Biochemist: The target is an oxidoreductase from Alphaproteobacteria.

Target sequence: MVDHLRQADDAVLINVTSGLAFVPMPKAATYSATKAAIHSYTVSLRKLLADQVEVIELAPPGVQTELTPGQSHREGYMPLYDFITESMAQFAQDPTPEEVLVENVKPLRHAEKDGSFDQKLEMIASR

Starting minibinder: RRRTRIIIFQSPGGASLPIEVLKELARRIAELYSGGNVTVVLVDDDDGRVVFVYRVDNDDDDSVVTRVVVRRR

The two are predicted to dock like this:
């Protein structure tokens, strides 16, 4: 796949991760750990493929979708239309941000830097 | 020769969004790049197989040739 990308005039790789890559959900520990690993791998790929492949991470928050039962109406989750609209506004930028982050996911994405990691973890653990 | 662009769109390590949402994003992303030939390939995270392809060919105008590959696990 990566070698195939190097043959195009312009190549882009978009890895979808999750806000849970940055602050895990203990009840979904394996999923959270896997997304954290993919985030780390994406960071490495961006460095390794610089000048050849544009590497973009899309990290969704909880979004009101049909992904799991009841999720399409879940309070506190981002409405689907808003998520698509905000994400597309960022993809339309030139250059596209390395990490496409809607506002609702930024508290998780930046929790460690902001010193709020333990607070966010406690909140997610109570779900 | 028109510029060619390929976009690999994948959700490694499990779904964060339903496949229908990823297909919609792929379509919209492909349409942002109207200056050349664009192919967006949505890839299954388990085995690297193609799940969905959306293609925009701009040889004369905004013509679109779309192939959709849907795979069951």

Structural biologist: Nothing here is measured; all structures and effects on binding are computed.

Biochemist: What is the predicted verdict on the binder mutations G13S, S16M, P18L and R28F?

Structural biologist: Strongly detrimental. The model cannot place this variant reliably. In the starting design, S16 hydrogen-bonds to target T17 and Y31, and P18 rests against target T65 and L67. Disturbing that loop may be costly, but no single mutation can be blamed.

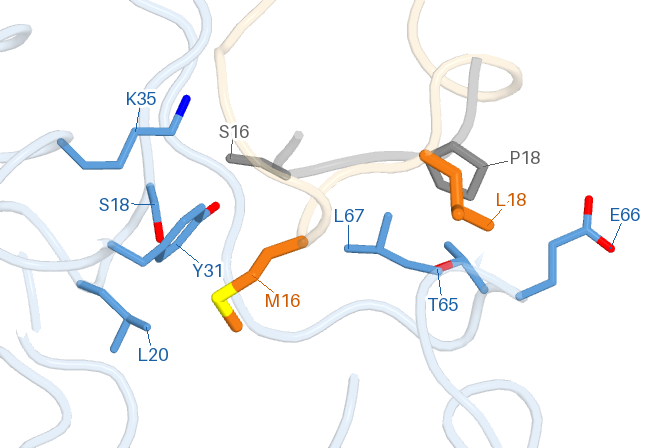
S16M and P18L near target Y31, T65 and L67, with the variant laid onto the earlier pose, old side chains gray, new ones orange and target residues blue. Only one of the repeated predictions is pictured each time, with dashes for its possible hydrogen bonds; the text counts only contacts that most of the models share.

Biochemist: Suppose we introduce I6L, F9I, S16E and E24R. Is binding predicted to drop?

Structural biologist: No, it's predicted to rise, and this becomes the current lead. In the loop, E16 hydrogen-bonds to target S18 and Y31, plausibly because its longer, polar side chain reaches both hydroxyls. On the helix, R24 lies against target I84, which glutamate only grazed. L6 and I9, on the first strand, touch less of the target than before. The credit is shared.

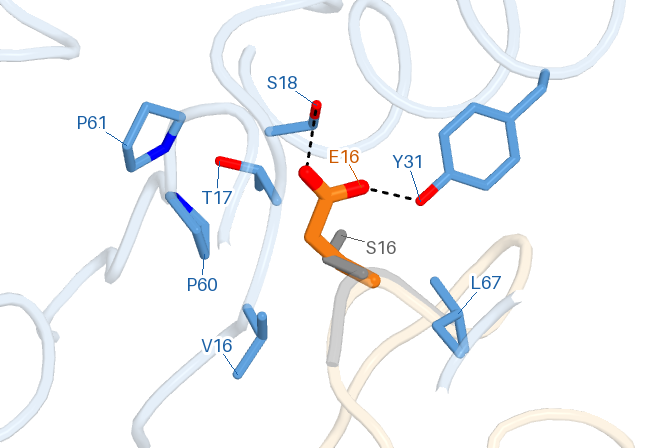
S16E among target V16, S18, Y31 and P60.

Biochemist: Would S11A with V21A be worth keeping?

Structural biologist: No, predicted binding declines sharply. Alanine lacks the hydroxyl that bonded S11 to target K35, and the neighbouring loop backbone loses its bonds to target K35 and Y31. On the helix, A21 scarcely reaches target L80, which valine contacted.

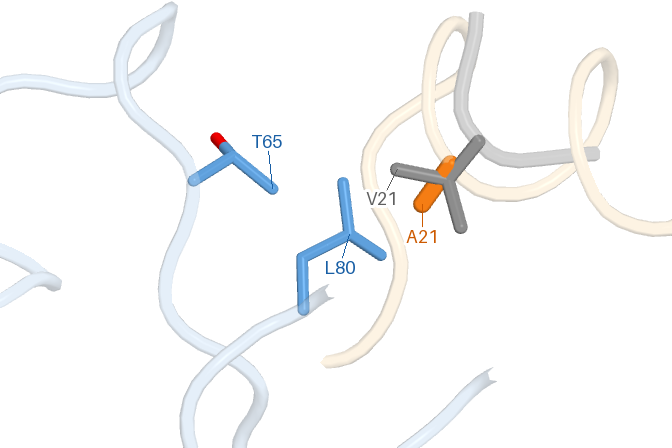
V21A beside target T65 and L80.

Biochemist: How do L6M and I9Y affect affinity?

Structural biologist: Predicted affinity falls steeply. M6 loses leucine's backbone bonds to target D10 and V12, while Y9 bonds to target I14 and V16, as Q10 does in the current lead. This suggests the strand has slipped out of register.

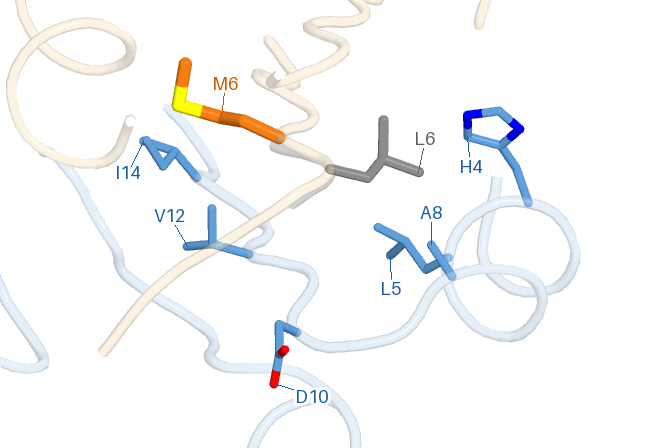
L6M near target L5, D10, V12 and I14.

Biochemist: Your verdict on G14A with E16Y?

Structural biologist: Highly detrimental in the model. Position 14 loses its backbone bond to target K35, and Y16 leans on target Y31 without glutamate's hydrogen bonds. The loop may need glycine's flexibility, glutamate's polar tip, or both.

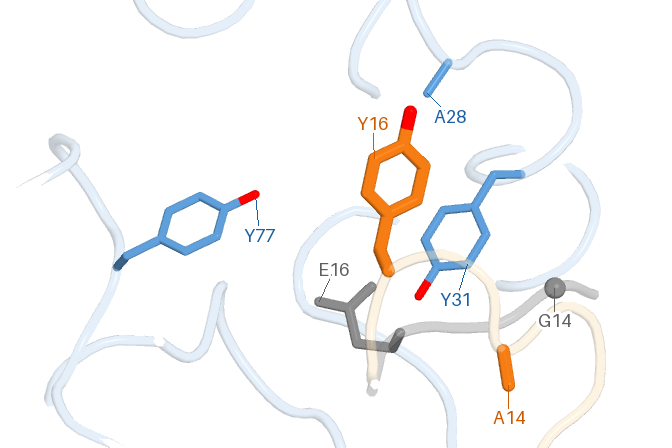
E16Y and G14A near target A28, Y31 and Y77, with the old binder laid onto the new pose.

Biochemist: Assume L6I, S11A, P12E and V21P. Should we expect a drop?

Structural biologist: Yes, a large predicted drop. I6 keeps the strand pairing and P21 still meets target L80. But E12 gives up proline's contacts with target N15 and I38, and the loop's bonds to target K35 vanish, making the loop the likelier cause.

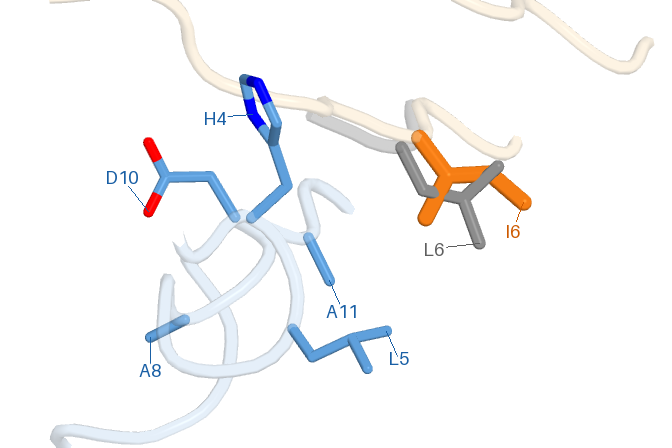
L6I near target L5, D10 and A11.

Biochemist: Are G13A, E16M, I29V and L32V worth adopting?

Structural biologist: No, modelled binding declines greatly. A13 now touches target T34, but methionine cannot supply glutamate's hydrogen bonds, and A15 loses its bond to target Y31. Both helix valines still reach target F91, though V32 lets go of target M88.

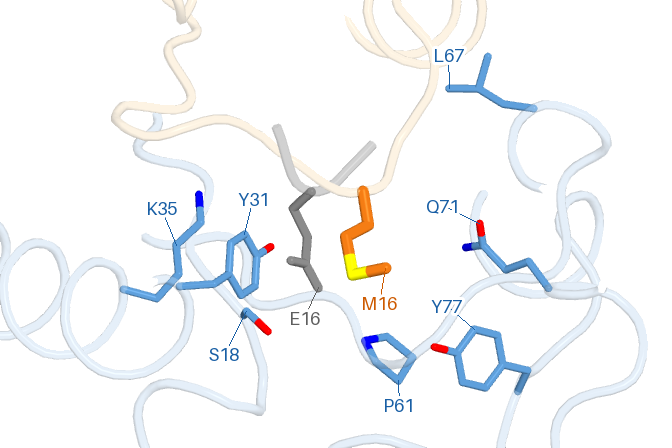
E16M near target S18, Y31 and P61.

Biochemist: Evaluate L6V with Q10V.

Structural biologist: No discernible effect on predicted affinity. V6 swaps target L5 for H4 and A8, and V10 loses glutamine's contacts with target L13 and N15. Both keep their backbone bonds, which may matter more, and valine suits a strand.

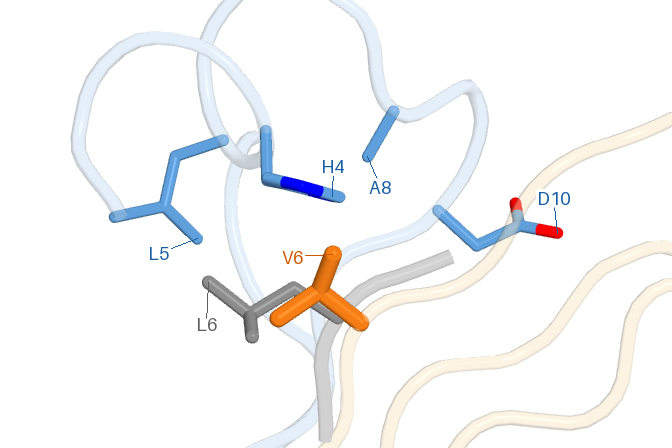
L6V near target H4, L5 and A8.

Biochemist: What's the call on Q10R with D47T?

Structural biologist: Predicted to be beneficial, so both join the current lead. R10 keeps the strand pairing and the contact with target L13, but loses the hydrogen bond to target N15. Position 47, in a loop, makes no lasting target contact either way. The contacts don't explain this gain.

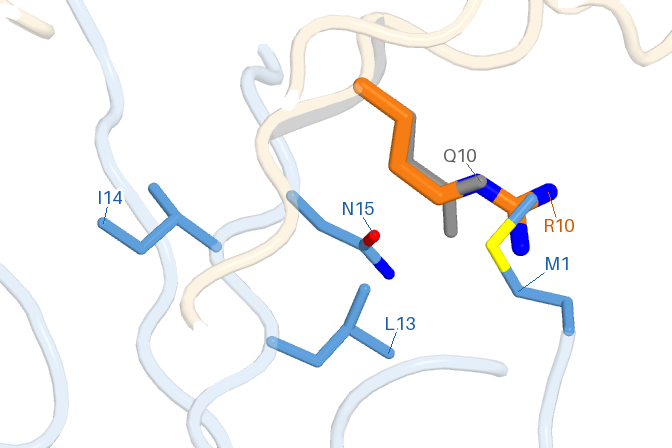
Q10R beside target L13, I14 and N15.

Biochemist: With V21L and R28V, is binding expected to fall?

Structural biologist: Yes, it's predicted to fall a long way. L21 adds target F83 and I84 to L80, and V28 meets target M88 as arginine did. Yet T4 loses bonds to target D9, so the bulkier leucine may shift the whole binder.

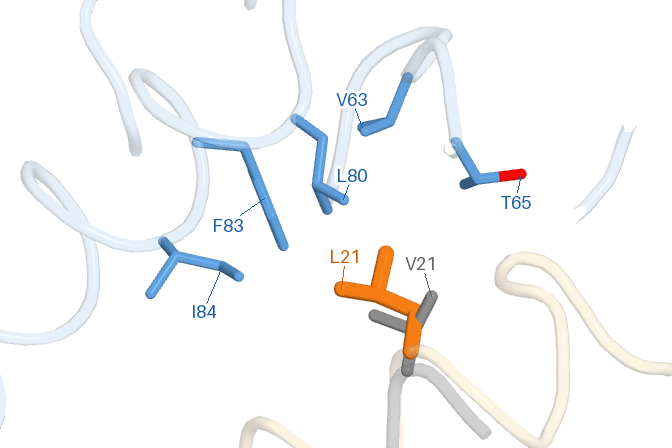
V21L against target L80, F83 and I84.

Biochemist: Would you keep I7K, R10N, P18V and R72T?

Structural biologist: No, predicted binding declines severely, with no trustworthy placement. I7 lay against target V12 and I14, a greasy surface that probably suits lysine poorly. R10 and P18 also touched the target, unlike R72, so the cause is unresolved.

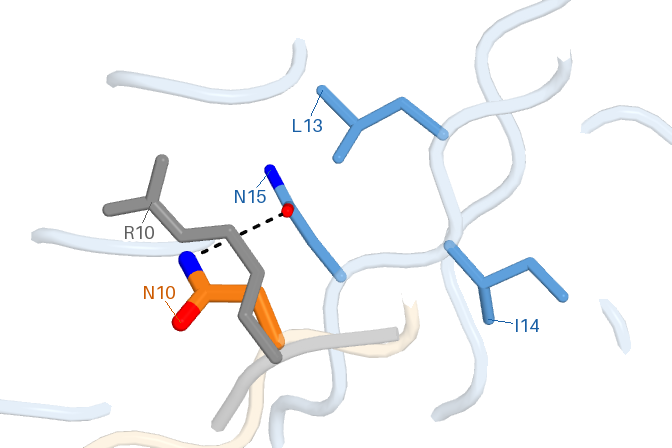
R10N near target L13, I14 and N15.

Biochemist: What do T4N and R28L do to affinity?

Structural biologist: Computed affinity is essentially unchanged, so the current lead stays. N4 loses threonine's side-chain bonds to target D9 but keeps the backbone pairing. L28 meets target M88, apparently standing in for arginine's hydrocarbon stem.

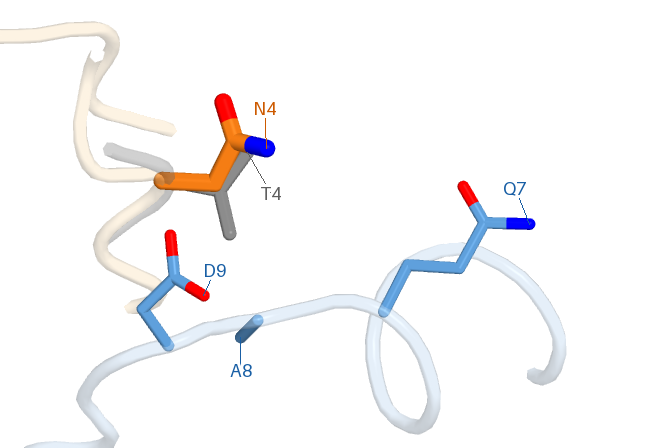
T4N beside target Q7, A8 and D9.

Biochemist: Verdict on R10M, A15S, L25Q and L32K?

Structural biologist: Predicted to be very detrimental, and the binder's position becomes uncertain. L25 covered target I84, and L32 covered target M88, F91 and A92. Polar replacements plausibly spoil that hydrophobic face, though the strand and loop mutations may contribute.

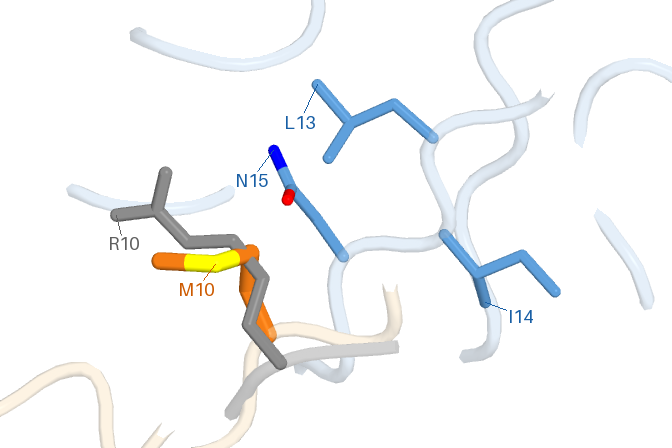
R10M near target L13, I14 and N15.

Biochemist: Say we make T4N and A15I. Does modelled binding drop?

Structural biologist: No, it's predicted to stay level. N4 again preserves the backbone pairing. I15 keeps its backbone bond to target Y31 and adds contact with target L67, so there seems to be room here, without evident reward.

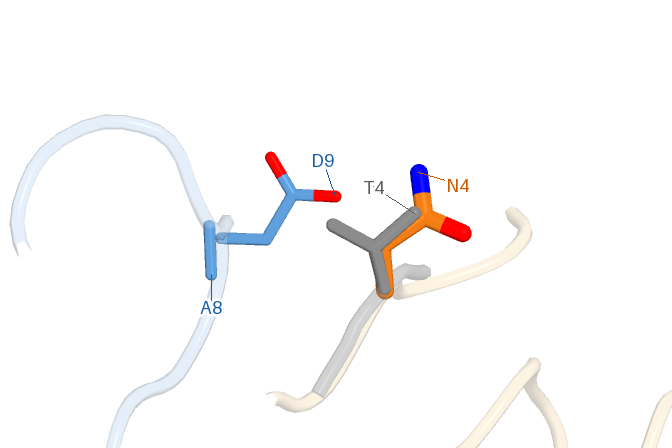
T4N next to target A8 and D9.

Biochemist: Would R10F, G13K, V43L and R73Q earn a place?

Structural biologist: No, expected binding declines heavily. K13 presses against target T34, while S11 and G14 lose their bonds to target K35, perhaps through crowding or charge repulsion. F10 loses target L13, L43 only brushes target M1, and position 73 stays off the interface.

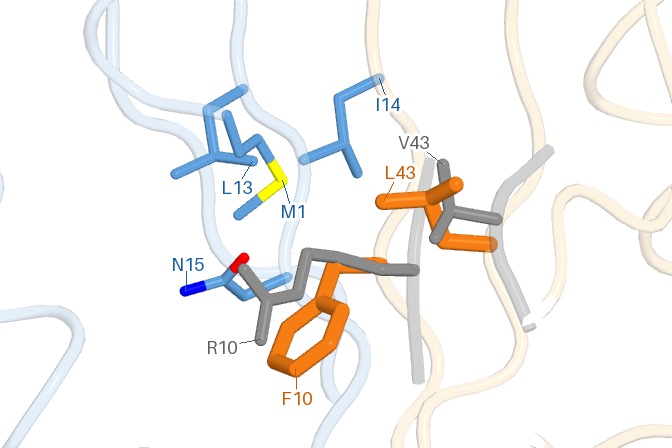
R10F and V43L near target M1, L13 and N15.

Biochemist: Assess L6E with I9V.

Structural biologist: Predicted affinity decreases substantially. V9 still touches target I14, but E6 loses the backbone bond to target D10, and I8 and V43 part from target M1. A carboxylate near target L5 and acidic D10 may loosen the strand.

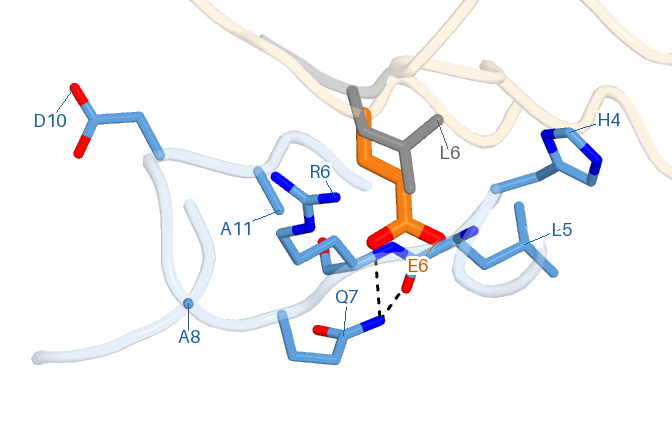
L6E near target H4, L5 and D10.

Biochemist: And the verdict on T4N with V69E?

Structural biologist: Neutral, by prediction. N4 holds its backbone bonds to target D9 and D10, and position 69 stays clear of the target. V43 loses touch with target M1 at no apparent cost.

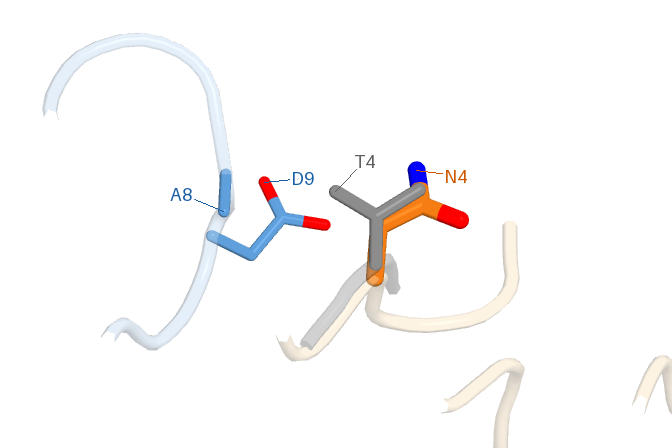
T4N alongside target A8 and D9.

Biochemist: Assume L6A, R10H, E16F and R24I. Is a drop predicted?

Structural biologist: Yes, a big one. F16 touches target S18, Y31, P60 and P61, but cannot replace glutamate's hydrogen bonds. A6 loses target H4 and L5, and H10 loses target L13, while I24 still meets target I84. Several losses may add up.

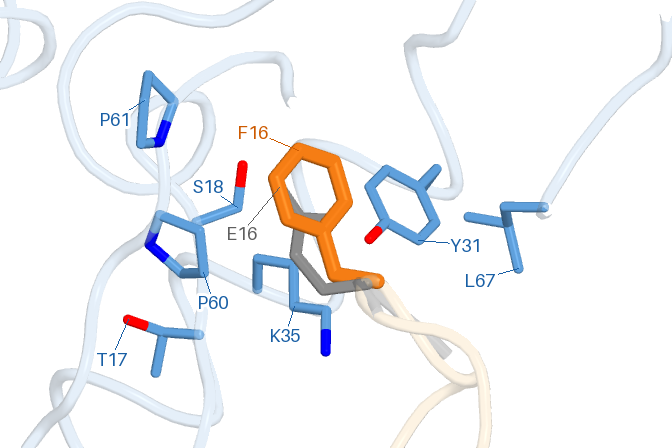
E16F among target S18, Y31, P60 and P61.

Biochemist: Are R3P and P12L worth keeping?

Structural biologist: No, predicted binding declines. P3 forfeits arginine's salt bridge to target D10. L12 keeps the backbone bond to target K35 and the contact with I38, trading target N15 for Y41. Either the lost charge or a looser loop could be responsible.

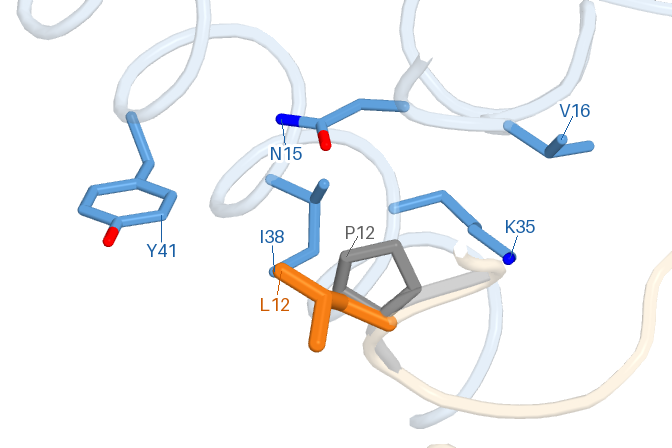
P12L near target N15, K35, I38 and Y41.

Biochemist: Which design comes out best?

Structural biologist: The current lead, carrying I6L, F9I, Q10R, S16E, E24R and D47T. It is predicted to bind better than the start, with a confidently modelled interface.

Final sequence: RRRTRLIIIRSPGGAELPIEVLKRLARRIAELYSGGNVTVVLVDDDTGRVVFVYRVDNDDDDSVVTRVVVRRR

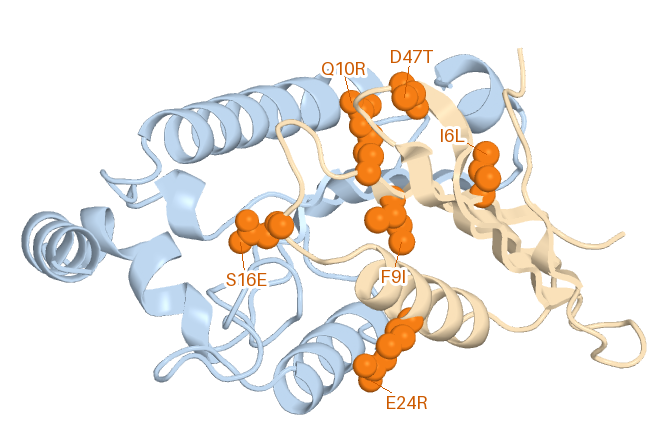
The whole final complex, target pale blue and binder pale orange, with side chains that differ from the start as orange spheres.

Biochemist: So what does this target want from a binder?

Structural biologist: The predictions favor three features, inferred from mutations tested in groups. One is a strand, binder positions 4 to 10, paired in register with target D9 through V16. It has aliphatic side chains at 6 to 9, and arginines at 3 and 5 for target D10. The best design has arginine at 10, and position 4 tolerates asparagine.

Another is a loop bonded to target K35, Y31 and S18, with serine at 11, prolines at 12 and 18, glycines at 13 and 14, and glutamate at 16.

The third is a helix covering target L80, I84, M88 and F91, with valine at 21, hydrophobic residues at 25, 29 and 32, and long side chains at 24 and 28.

The predictions argue against charge at 6 or 7, polar residues at 25 and 32, side chains at 13 or 14, resizing 21, and trading the hydrogen bonds at 16 for hydrophobic bulk.